# Shaping a nanobody against a Litoreibacter tissue inhibitor of metalloproteinase

The nanobody covers a surface made mostly of β-strands, where hydrophobic side chains lie beside acidic and small polar ones. This surface belongs to a tissue inhibitor of metalloproteinase from Litoreibacter.

Target sequence: MISRKITATTAALAALLALPLAAQTTQCTFTTECFESESCTDTSFSMAIEQTEGKTALVSDAETVTASVGGSDTVRVYVGVTDSAFHLMSRAADGTARYSTHLYEGPMVVSYLGNCEGAD

Starting nanobody: EVQLVESGGGLVQPGGSLTLSCAASGFTLSRYSNAWYRQAPGKKRELVAGISSDGSAAYMDSVKGRFTISRDNAKNSVYLQMNSLRAEDTAVYYCAAFSPGLKPKGYWGQGTLVTVSS

Backbone model:
């Protein structure tokens, strides 16, 4: 049944050639927000993990946070420092994700529980 | 000109009630998560209650069932209703607001004193 054409426009292919092919983007969504790791409420907050040629960043519409990567075989960890906060992020292969910020206008820590889309 | 201003503190007897108010100016409070903290003399500051930007609320265990956090978006204000007050609730109460995400901002009020005493 011919219900879909493969339509590749010349402009779309040209745009792909302008980007590094090694780039990898992982989407993460956080639905629980905890104040000082104690008082948790529902929330909606998203970010992406972008990896290009040995560089890693945490990315949203508001900010890009350059990150160092560490962890174990089963849990990957990301650490970043910006003007406003210290950032910690971890994820497991099953998509489980934990993110926290330590705000410099504090001390105050806010933690988030959520999930990343995983490439197993 | 960005401010959080607390009010409603005072002296109250054990078992009594107070309502704390926190008014925001210079920004829209409903776009932030809001919280009440308290600090007793000689003690560390502790979180009392929080309310997310979508209106979900949470409380520390020792105040659950006695305290209620709420937000009135039309008045750009957050409130803490405190019932069944105990001597251990004596503290300076601070209002805070913060934005989530990768570029968080935080604001603090100056505090309002609550004294629970016979």
């Amino acid at each position: 049944m011919i219900s879909r054409k493969i339509t590749a426009t010349t402009a779309a292919l040209a745009a792909l050639l302008a980007l590094p092919l090694a780039a990898q983007t992982t989407q993460c969504t956080f639905t629980t927000e905890c104040f000082e790791s104690e008082s948790c409420t529902d929330t909606s907050f998203s970010m992406a993990i972008e990896q290009t040629e040995g560089k890693t960043a945490l990315v949203s519409d508001a900010e890009t946070v350059t990150a160092s990567v560490g962890g174990s075989d089963t849990v990957r960890v990301y650490v970043g420092v910006t003007d406003s906060a210290f950032h910690l992020m971890s994820r497991a292969a099953d998509g489980t994700a934990r993110y926290s910020t330590h705000l410099y206008e504090g001390p105050m820590v806010v933690s988030y529980l959520g999930n990343c889309e995983g490439a197993d | 000109e960005v401010q959080l201003v607390e009010s409603g503190g005072g002296l109250v007897q054990p078992g009594g009630s107070l309502t704390l108010s926190c008014a925001a100016s210079g920004f829209t409070l409903s776009r932030y998560s809001n919280a009440w903290y308290r600090q007793a003399p000689g003690k560390k500051r502790e979180l009392v209650a929080g309310i997310s930007s979508d209106g979900s609320a949470a409380y520390m265990d020792s105040v659950k069932g006695r305290f209620t956090i709420s937000r009135d978006n039309a008045k750009n204000s957050v409130y803490l209703q405190m019932n069944s007050l105990r001597a251990e609730d004596t503290a300076v109460y601070y209002c805070a607001a913060f934005s989530p995400g990768l570029k968080p901002k935080g604001y603090w009020g100056q505090g309002t004193l609550v004294t629970v005493s016979s």

Every structure here, and every gain, loss or tie, is computed rather than measured. Residues are numbered sequentially along each chain, without an antibody scheme.

Initially, the binder's CDR3 sets Phe98 against target Phe35 and Val110, and Leu102 among target Met47, Leu58, Val59 and Val65. CDR2 follows the target from Ser39 to Asp42. Each step makes replacements in the parent sequence, the best binder so far, and is compared with it.

## Step 1

Problem: What do D54I and S56R do in CDR2?

Solution: Predicted affinity decreases sharply. In the parent sequence, Asp54 grazes target Asp42 and Thr43, and Ser56 rests on target Thr41. The variant cannot be placed reliably, so crowding by the long arginine is only a guess.

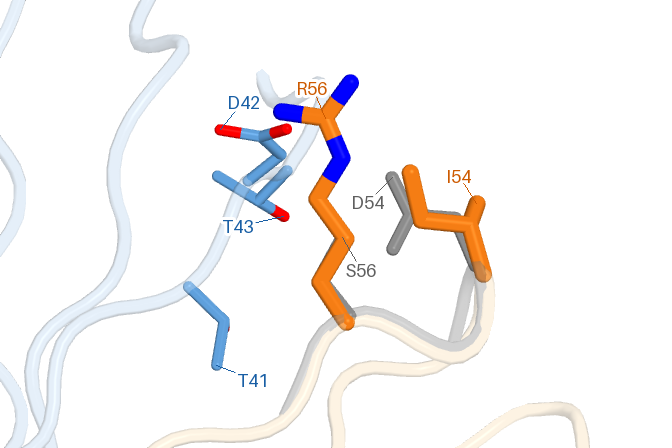
D54I and S56R are overlaid on the parent pose near target Thr41, Asp42 and Thr43, with old side chains gray, new ones orange and target residues blue. Throughout, dashed lines are the polar contacts of just the one model drawn; the text goes by what most predictions agree on, which may be fewer bonds.

## Step 2

Problem: How does D54L in CDR2 fare with G106L in CDR3?

Solution: The variant ranks far higher and becomes the parent sequence. Both positions previously just brushed the target. Leu54 now lies against target Asp42 and Thr43, and Leu106 against target Leu103 and Met108. Removing a negative charge near an aspartate and covering hydrophobic surface could each help.

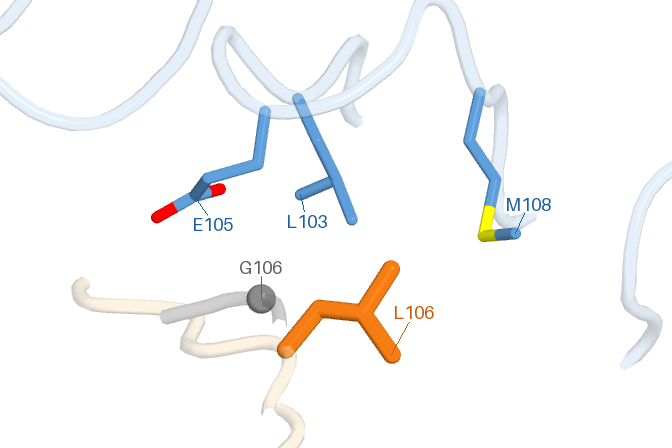
G106L is shown with target Leu103, Glu105 and Met108.

## Step 3

Problem: What happens when S52H and S56Y put rings into CDR2?

Solution: A large decrease in predicted affinity follows. Both binder serines hydrogen-bond to target Asp42 in the parent sequence. Rings may not fit there, though the variant gives no dependable structure to check.

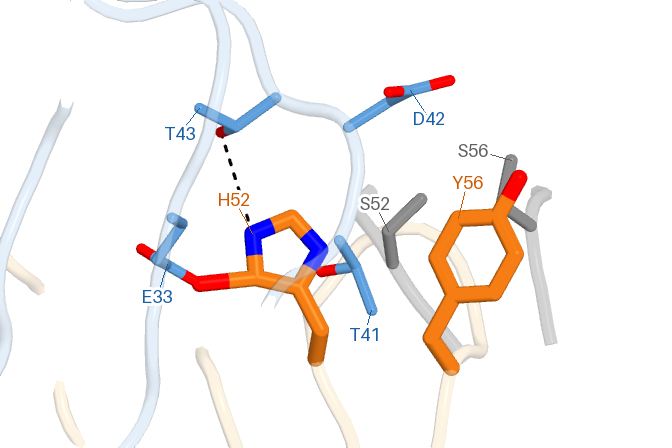
S52H and S56Y appear with target Glu33, Thr41, Asp42 and Thr43.

## Step 4

Problem: How does CDR3 respond to F98K and L102I?

Solution: This pair ranks far lower. Lys98 forms a salt bridge with target Glu38 but gives up phenylalanine's contacts with target Glu33, Leu103 and Val110. Ile102 keeps most of leucine's neighbours, exchanging target Met47 and Tyr99 for Phe45. The salt bridge probably cannot repay the lost hydrophobic contact.

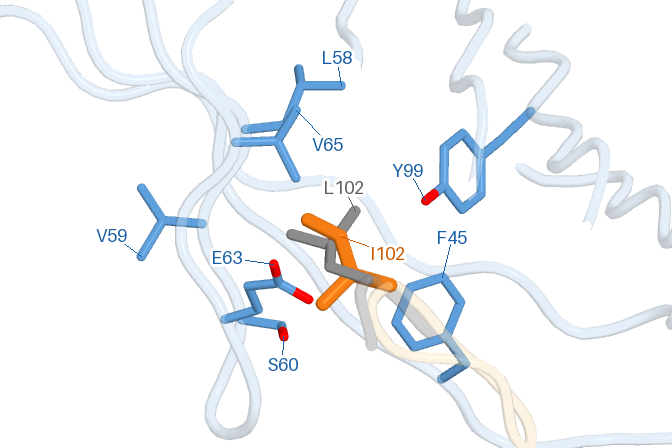
L102I is drawn among target Phe45, Leu58, Val59, Val65 and Tyr99.

## Step 5

Problem: What is the effect of K103F and L106R in CDR3?

Solution: Predicted affinity decreases. Binder Phe103 reaches target Val65, Thr82 and His87, whereas lysine hardly engaged the surface. Arg106 leaves target Leu103 and Met108 for Phe35 and a salt bridge with Glu38, and the binder shifts. Losing the leucine's fit may outweigh these additions.

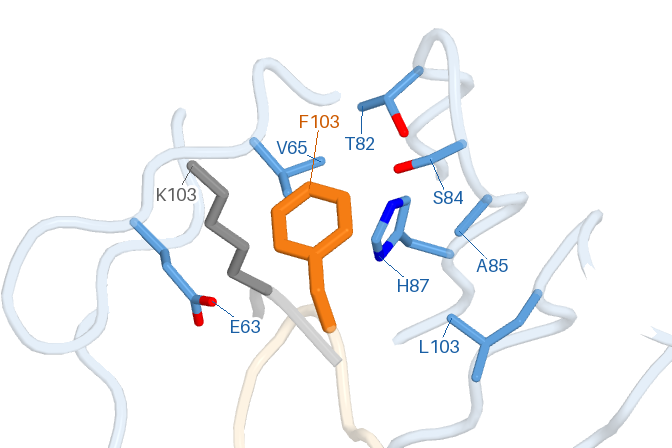
K103F is shown near target Glu63, Val65, Thr82, Ala85 and His87.

## Step 6

Problem: Where do S56Y in CDR2 and F98R in CDR3 leave the design?

Solution: It ranks much lower. The replacements remove serine's hydrogen bond to target Asp42 and the ring covering target Phe35, Leu103 and Val110. No trustworthy pose emerges, but a charged arginine seems ill suited to that nonpolar patch.

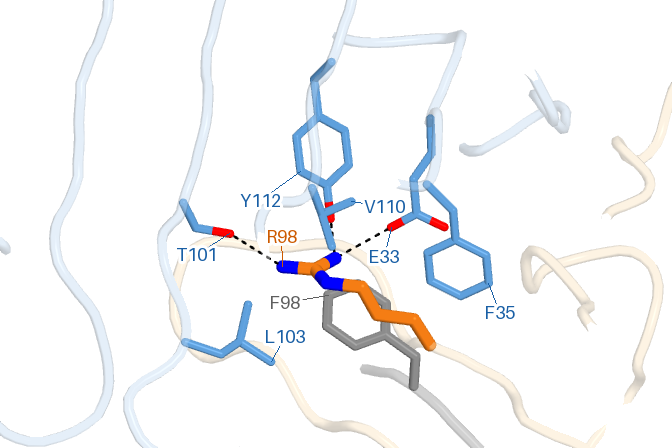
F98R appears with target Glu33, Phe35, Leu103 and Val110.

## Step 7

Problem: What comes of A58V in CDR2 with G101Y in CDR3?

Solution: Predicted affinity decreases greatly. Val58 meets target Ser39 and Thr41 more fully than alanine did. Tyr101 reaches target Phe45, but glycine's backbone hydrogen bond to target Tyr99 disappears. The loop may need a shape that tyrosine disfavors.

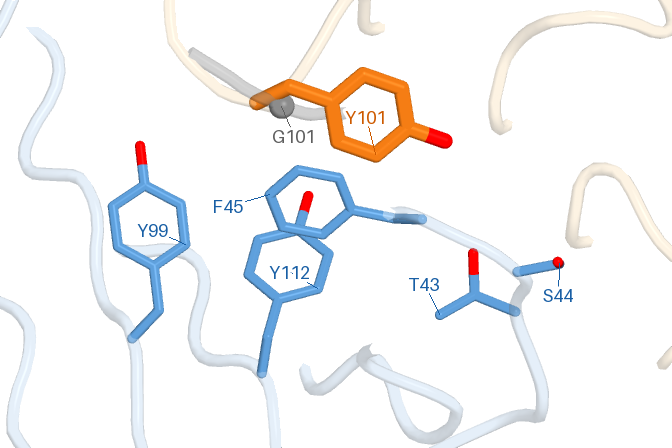
G101Y is drawn with target Phe45, Tyr99 and Tyr112.

## Step 8

Problem: How do N34V in CDR1 and K103S in CDR3 compare?

Solution: Predicted affinity increases, and both replacements join the parent sequence. Where lysine only skimmed target Glu63, Ser103 hydrogen-bonds to it through backbone and side chain, plausibly anchoring the loop. Binder position 34 has no stable target contact before or after, though it could contribute indirectly. Binder Tyr37 also gains a hydrogen bond to target Glu36, while CDR2 loses those to the target's Asp42 side chain.

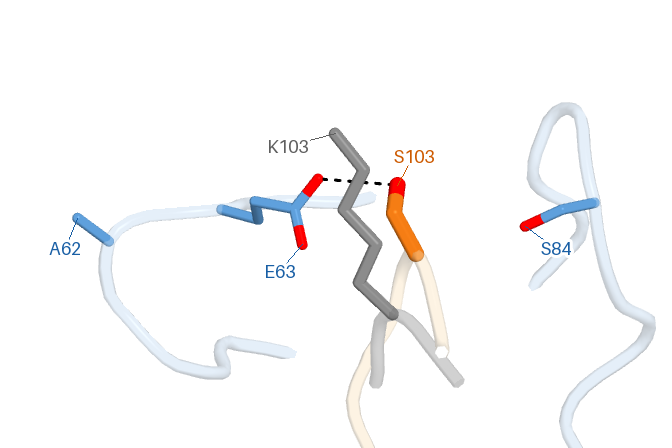
K103S is shown beside target Ala62, Glu63 and Ser84.

## Step 9

Problem: What do S56N in CDR2 and F98I in CDR3 bring?

Solution: The variant ranks far lower. Asn56 loses serine's hydrogen bond to the backbone of target Asp42. Ile98 keeps target Phe35 but trades Leu103 and Val110 for Met108. Hydrophobicity alone may not substitute for a broad, flat ring.

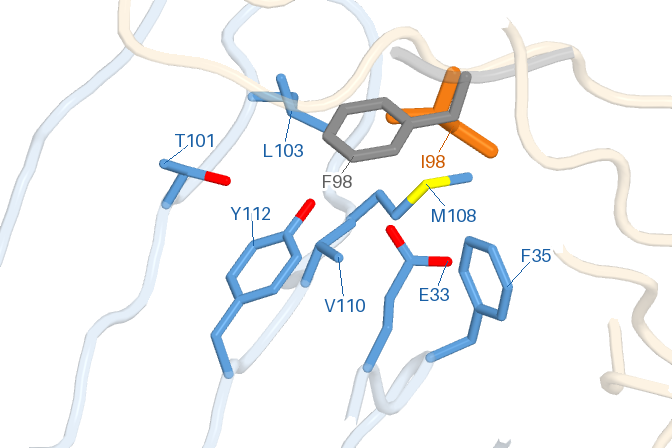
F98I appears among target Phe35, Leu103, Met108 and Val110.

## Step 10

Problem: How do the adjacent CDR3 replacements S103N and P104H fare?

Solution: They rank lower. Proline rested on target Ala85 and Leu103, while His104 hydrogen-bonds to target His87, Tyr99 and Thr101. Asn103, however, loses serine's bonds to target Glu63. The new bonds may not cover that loss and the cost of burying polar groups.

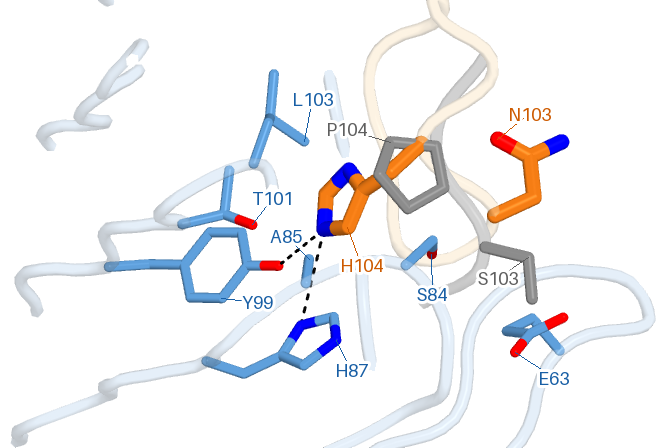
S103N and P104H are shown with target Glu63, His87, Tyr99 and Thr101.

## Step 11

Problem: What follows from S56G in CDR2 and G101S in CDR3?

Solution: Predicted affinity is about the same, and the parent sequence stays. Serine's bond to target Asp42 gives way to backbone hydrogen bonds from binder Gly56 and Ala57 to target Thr41, perhaps an even exchange. Ser101, like glycine, makes only glancing contact.

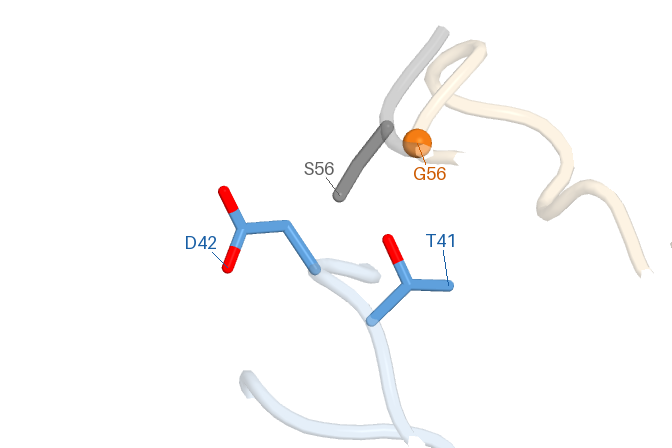
S56G is drawn beside target Thr41 and Asp42.

## Step 12

Problem: What happens with G50H in CDR2 and L102H in CDR3?

Solution: The ranking is essentially level, and neither replacement is kept. Unlike glycine, His50 hydrogen-bonds to target Glu33 and Ser39 and leans on Phe35. His102 abandons leucine's hydrophobic pocket and merely grazes target Ala62. A gain at one site may mask a loss at the other.

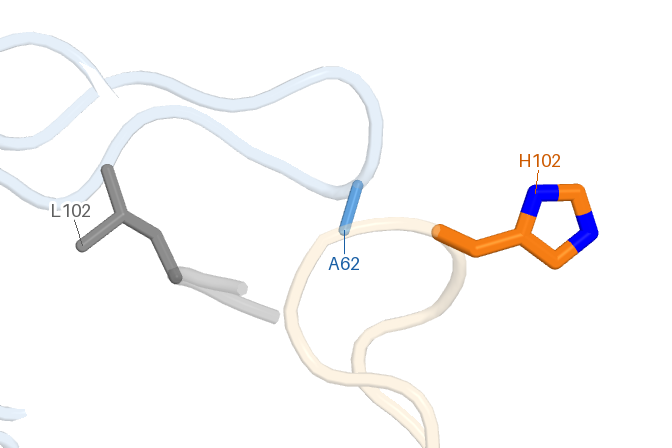
L102H is shown near target Ala62, with the old binder overlaid on the new pose.

## Step 13

Problem: How does S56L in CDR2 combine with F98N in CDR3?

Solution: Predicted affinity decreases steeply. Leucine lacks the hydroxyl that serine offers target Asp42, and asparagine is a small, polar substitute for the ring on target Phe35, Leu103 and Val110. Either could matter, but the variant's placement is too uncertain to tell.

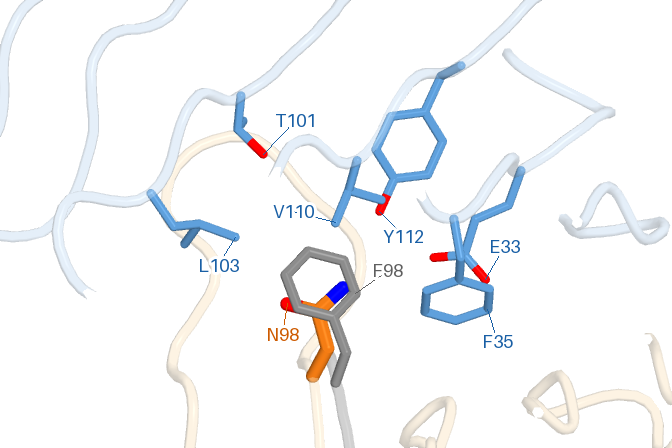
F98N appears with target Phe35, Leu103, Val110 and Tyr112.

## Step 14

Problem: What do A58S in CDR2 and G101S in CDR3 change?

Solution: The design ranks lower. Ser58 keeps alanine's contact with target Ser39 and adds a hydrogen bond, while position 101 remains loosely engaged. These local contacts do not explain the decrease, although binder Leu102 loses backbone bonds to target Thr82 and His87.

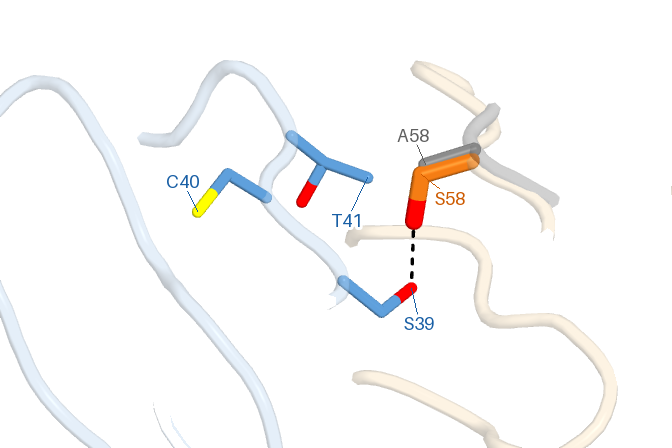
A58S is shown with target Ser39, Cys40 and Thr41.

## Step 15

Problem: How does CDR3 take P100I and S103M?

Solution: There is a large decrease in predicted affinity. Ile100 retains proline's contact with target Phe45 but loses Tyr112. Met103 touches target Glu63 and Thr82 without serine's hydrogen bonds. The loop plausibly loses both rigidity and a polar anchor.

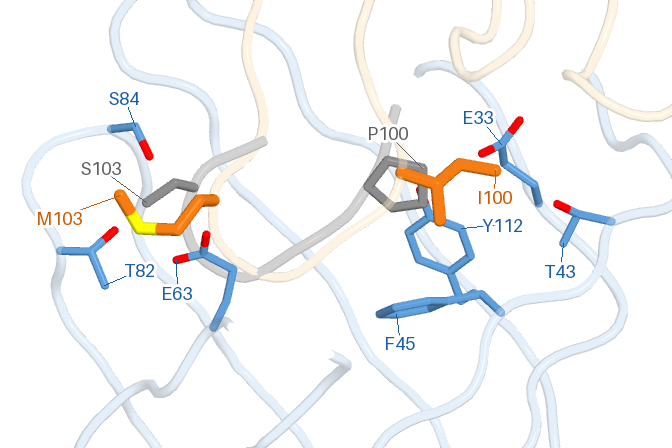
P100I and S103M are drawn with target Phe45, Glu63, Thr82 and Tyr112.

## Step 16

Problem: What results from S33F in CDR1 and S53G in CDR2?

Solution: This variant ranks much lower. In the parent sequence, Ser33 hydrogen-bonds to target Glu33 and sits against Phe35, while Ser53 scarcely reaches target Thr43. Phenylalanine cannot make that bond and may crowd the site, but no reliable complex is available to confirm this.

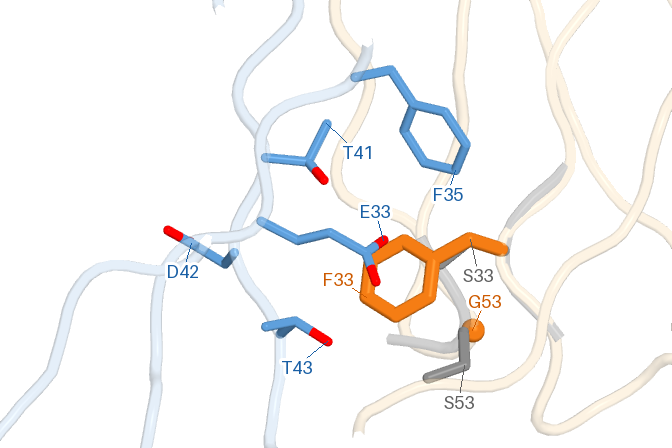
S33F and S53G are overlaid on the parent pose near target Glu33, Phe35 and Thr43.

## Step 17

Problem: What do G50A and S53F do in CDR2?

Solution: Predicted affinity decreases. Both positions gain contact, Ala50 with target Phe35 and Phe53 with target Thr43 and Ser44. Yet binder Ser56 loses its hydrogen bond to target Asp42, suggesting that the added bulk disturbs the neighbouring fit.

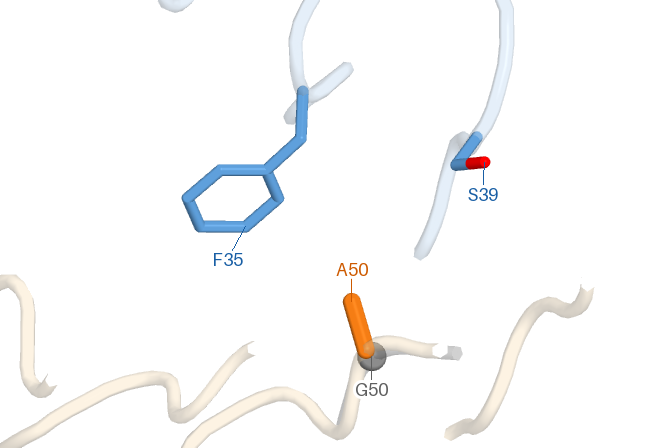
G50A is shown beside target Phe35 and Ser39.

## The overall best design

The step 8 variant, carrying N34V, D54L, K103S and G106L, is the best overall and ranks far higher than the start.

Final nanobody: EVQLVESGGGLVQPGGSLTLSCAASGFTLSRYSVAWYRQAPGKKRELVAGISSLGSAAYMDSVKGRFTISRDNAKNSVYLQMNSLRAEDTAVYYCAAFSPGLSPKLYWGQGTLVTVSS

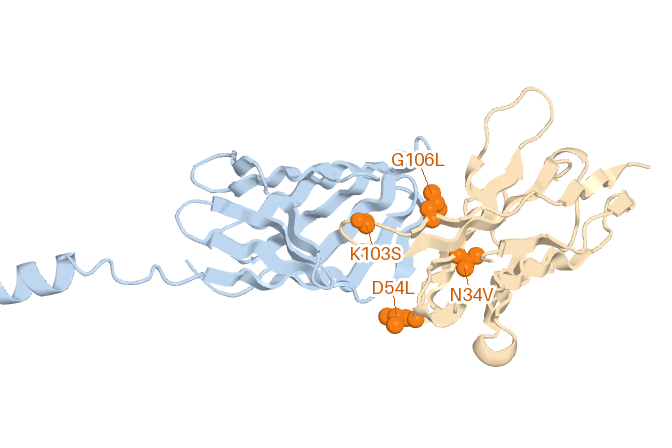
The whole final complex shows the target in pale blue and the binder in pale orange, with side chains that differ from the start as orange spheres.

## What does this target want from a binder?

The predictions favor a largely hydrophobic CDR3. Binder Phe98 and Leu106 together cover target Phe35, Leu103, Met108 and Val110, with binder Pro100 and Pro104 adding nonpolar contact nearby. Binder Leu102 fills the pocket around target Met47, Leu58 and Val65, although histidine there is tolerated alongside G50H.

Around this core, the models favor small hydrogen-bonding residues: binder Ser33 at target Glu33, binder Ser52 and Ser56 at target Asp42, and binder Ser103 at target Glu63. The best design also has leucine instead of an acid at position 54.

Because replacements come in pairs, individual preferences remain inferences. Still, every variant that replaces binder Phe98 or enlarges Ser56 ranks far lower. The predictions argue against both moves, and against trading hydrophobic coverage for salt bridges to target Glu38.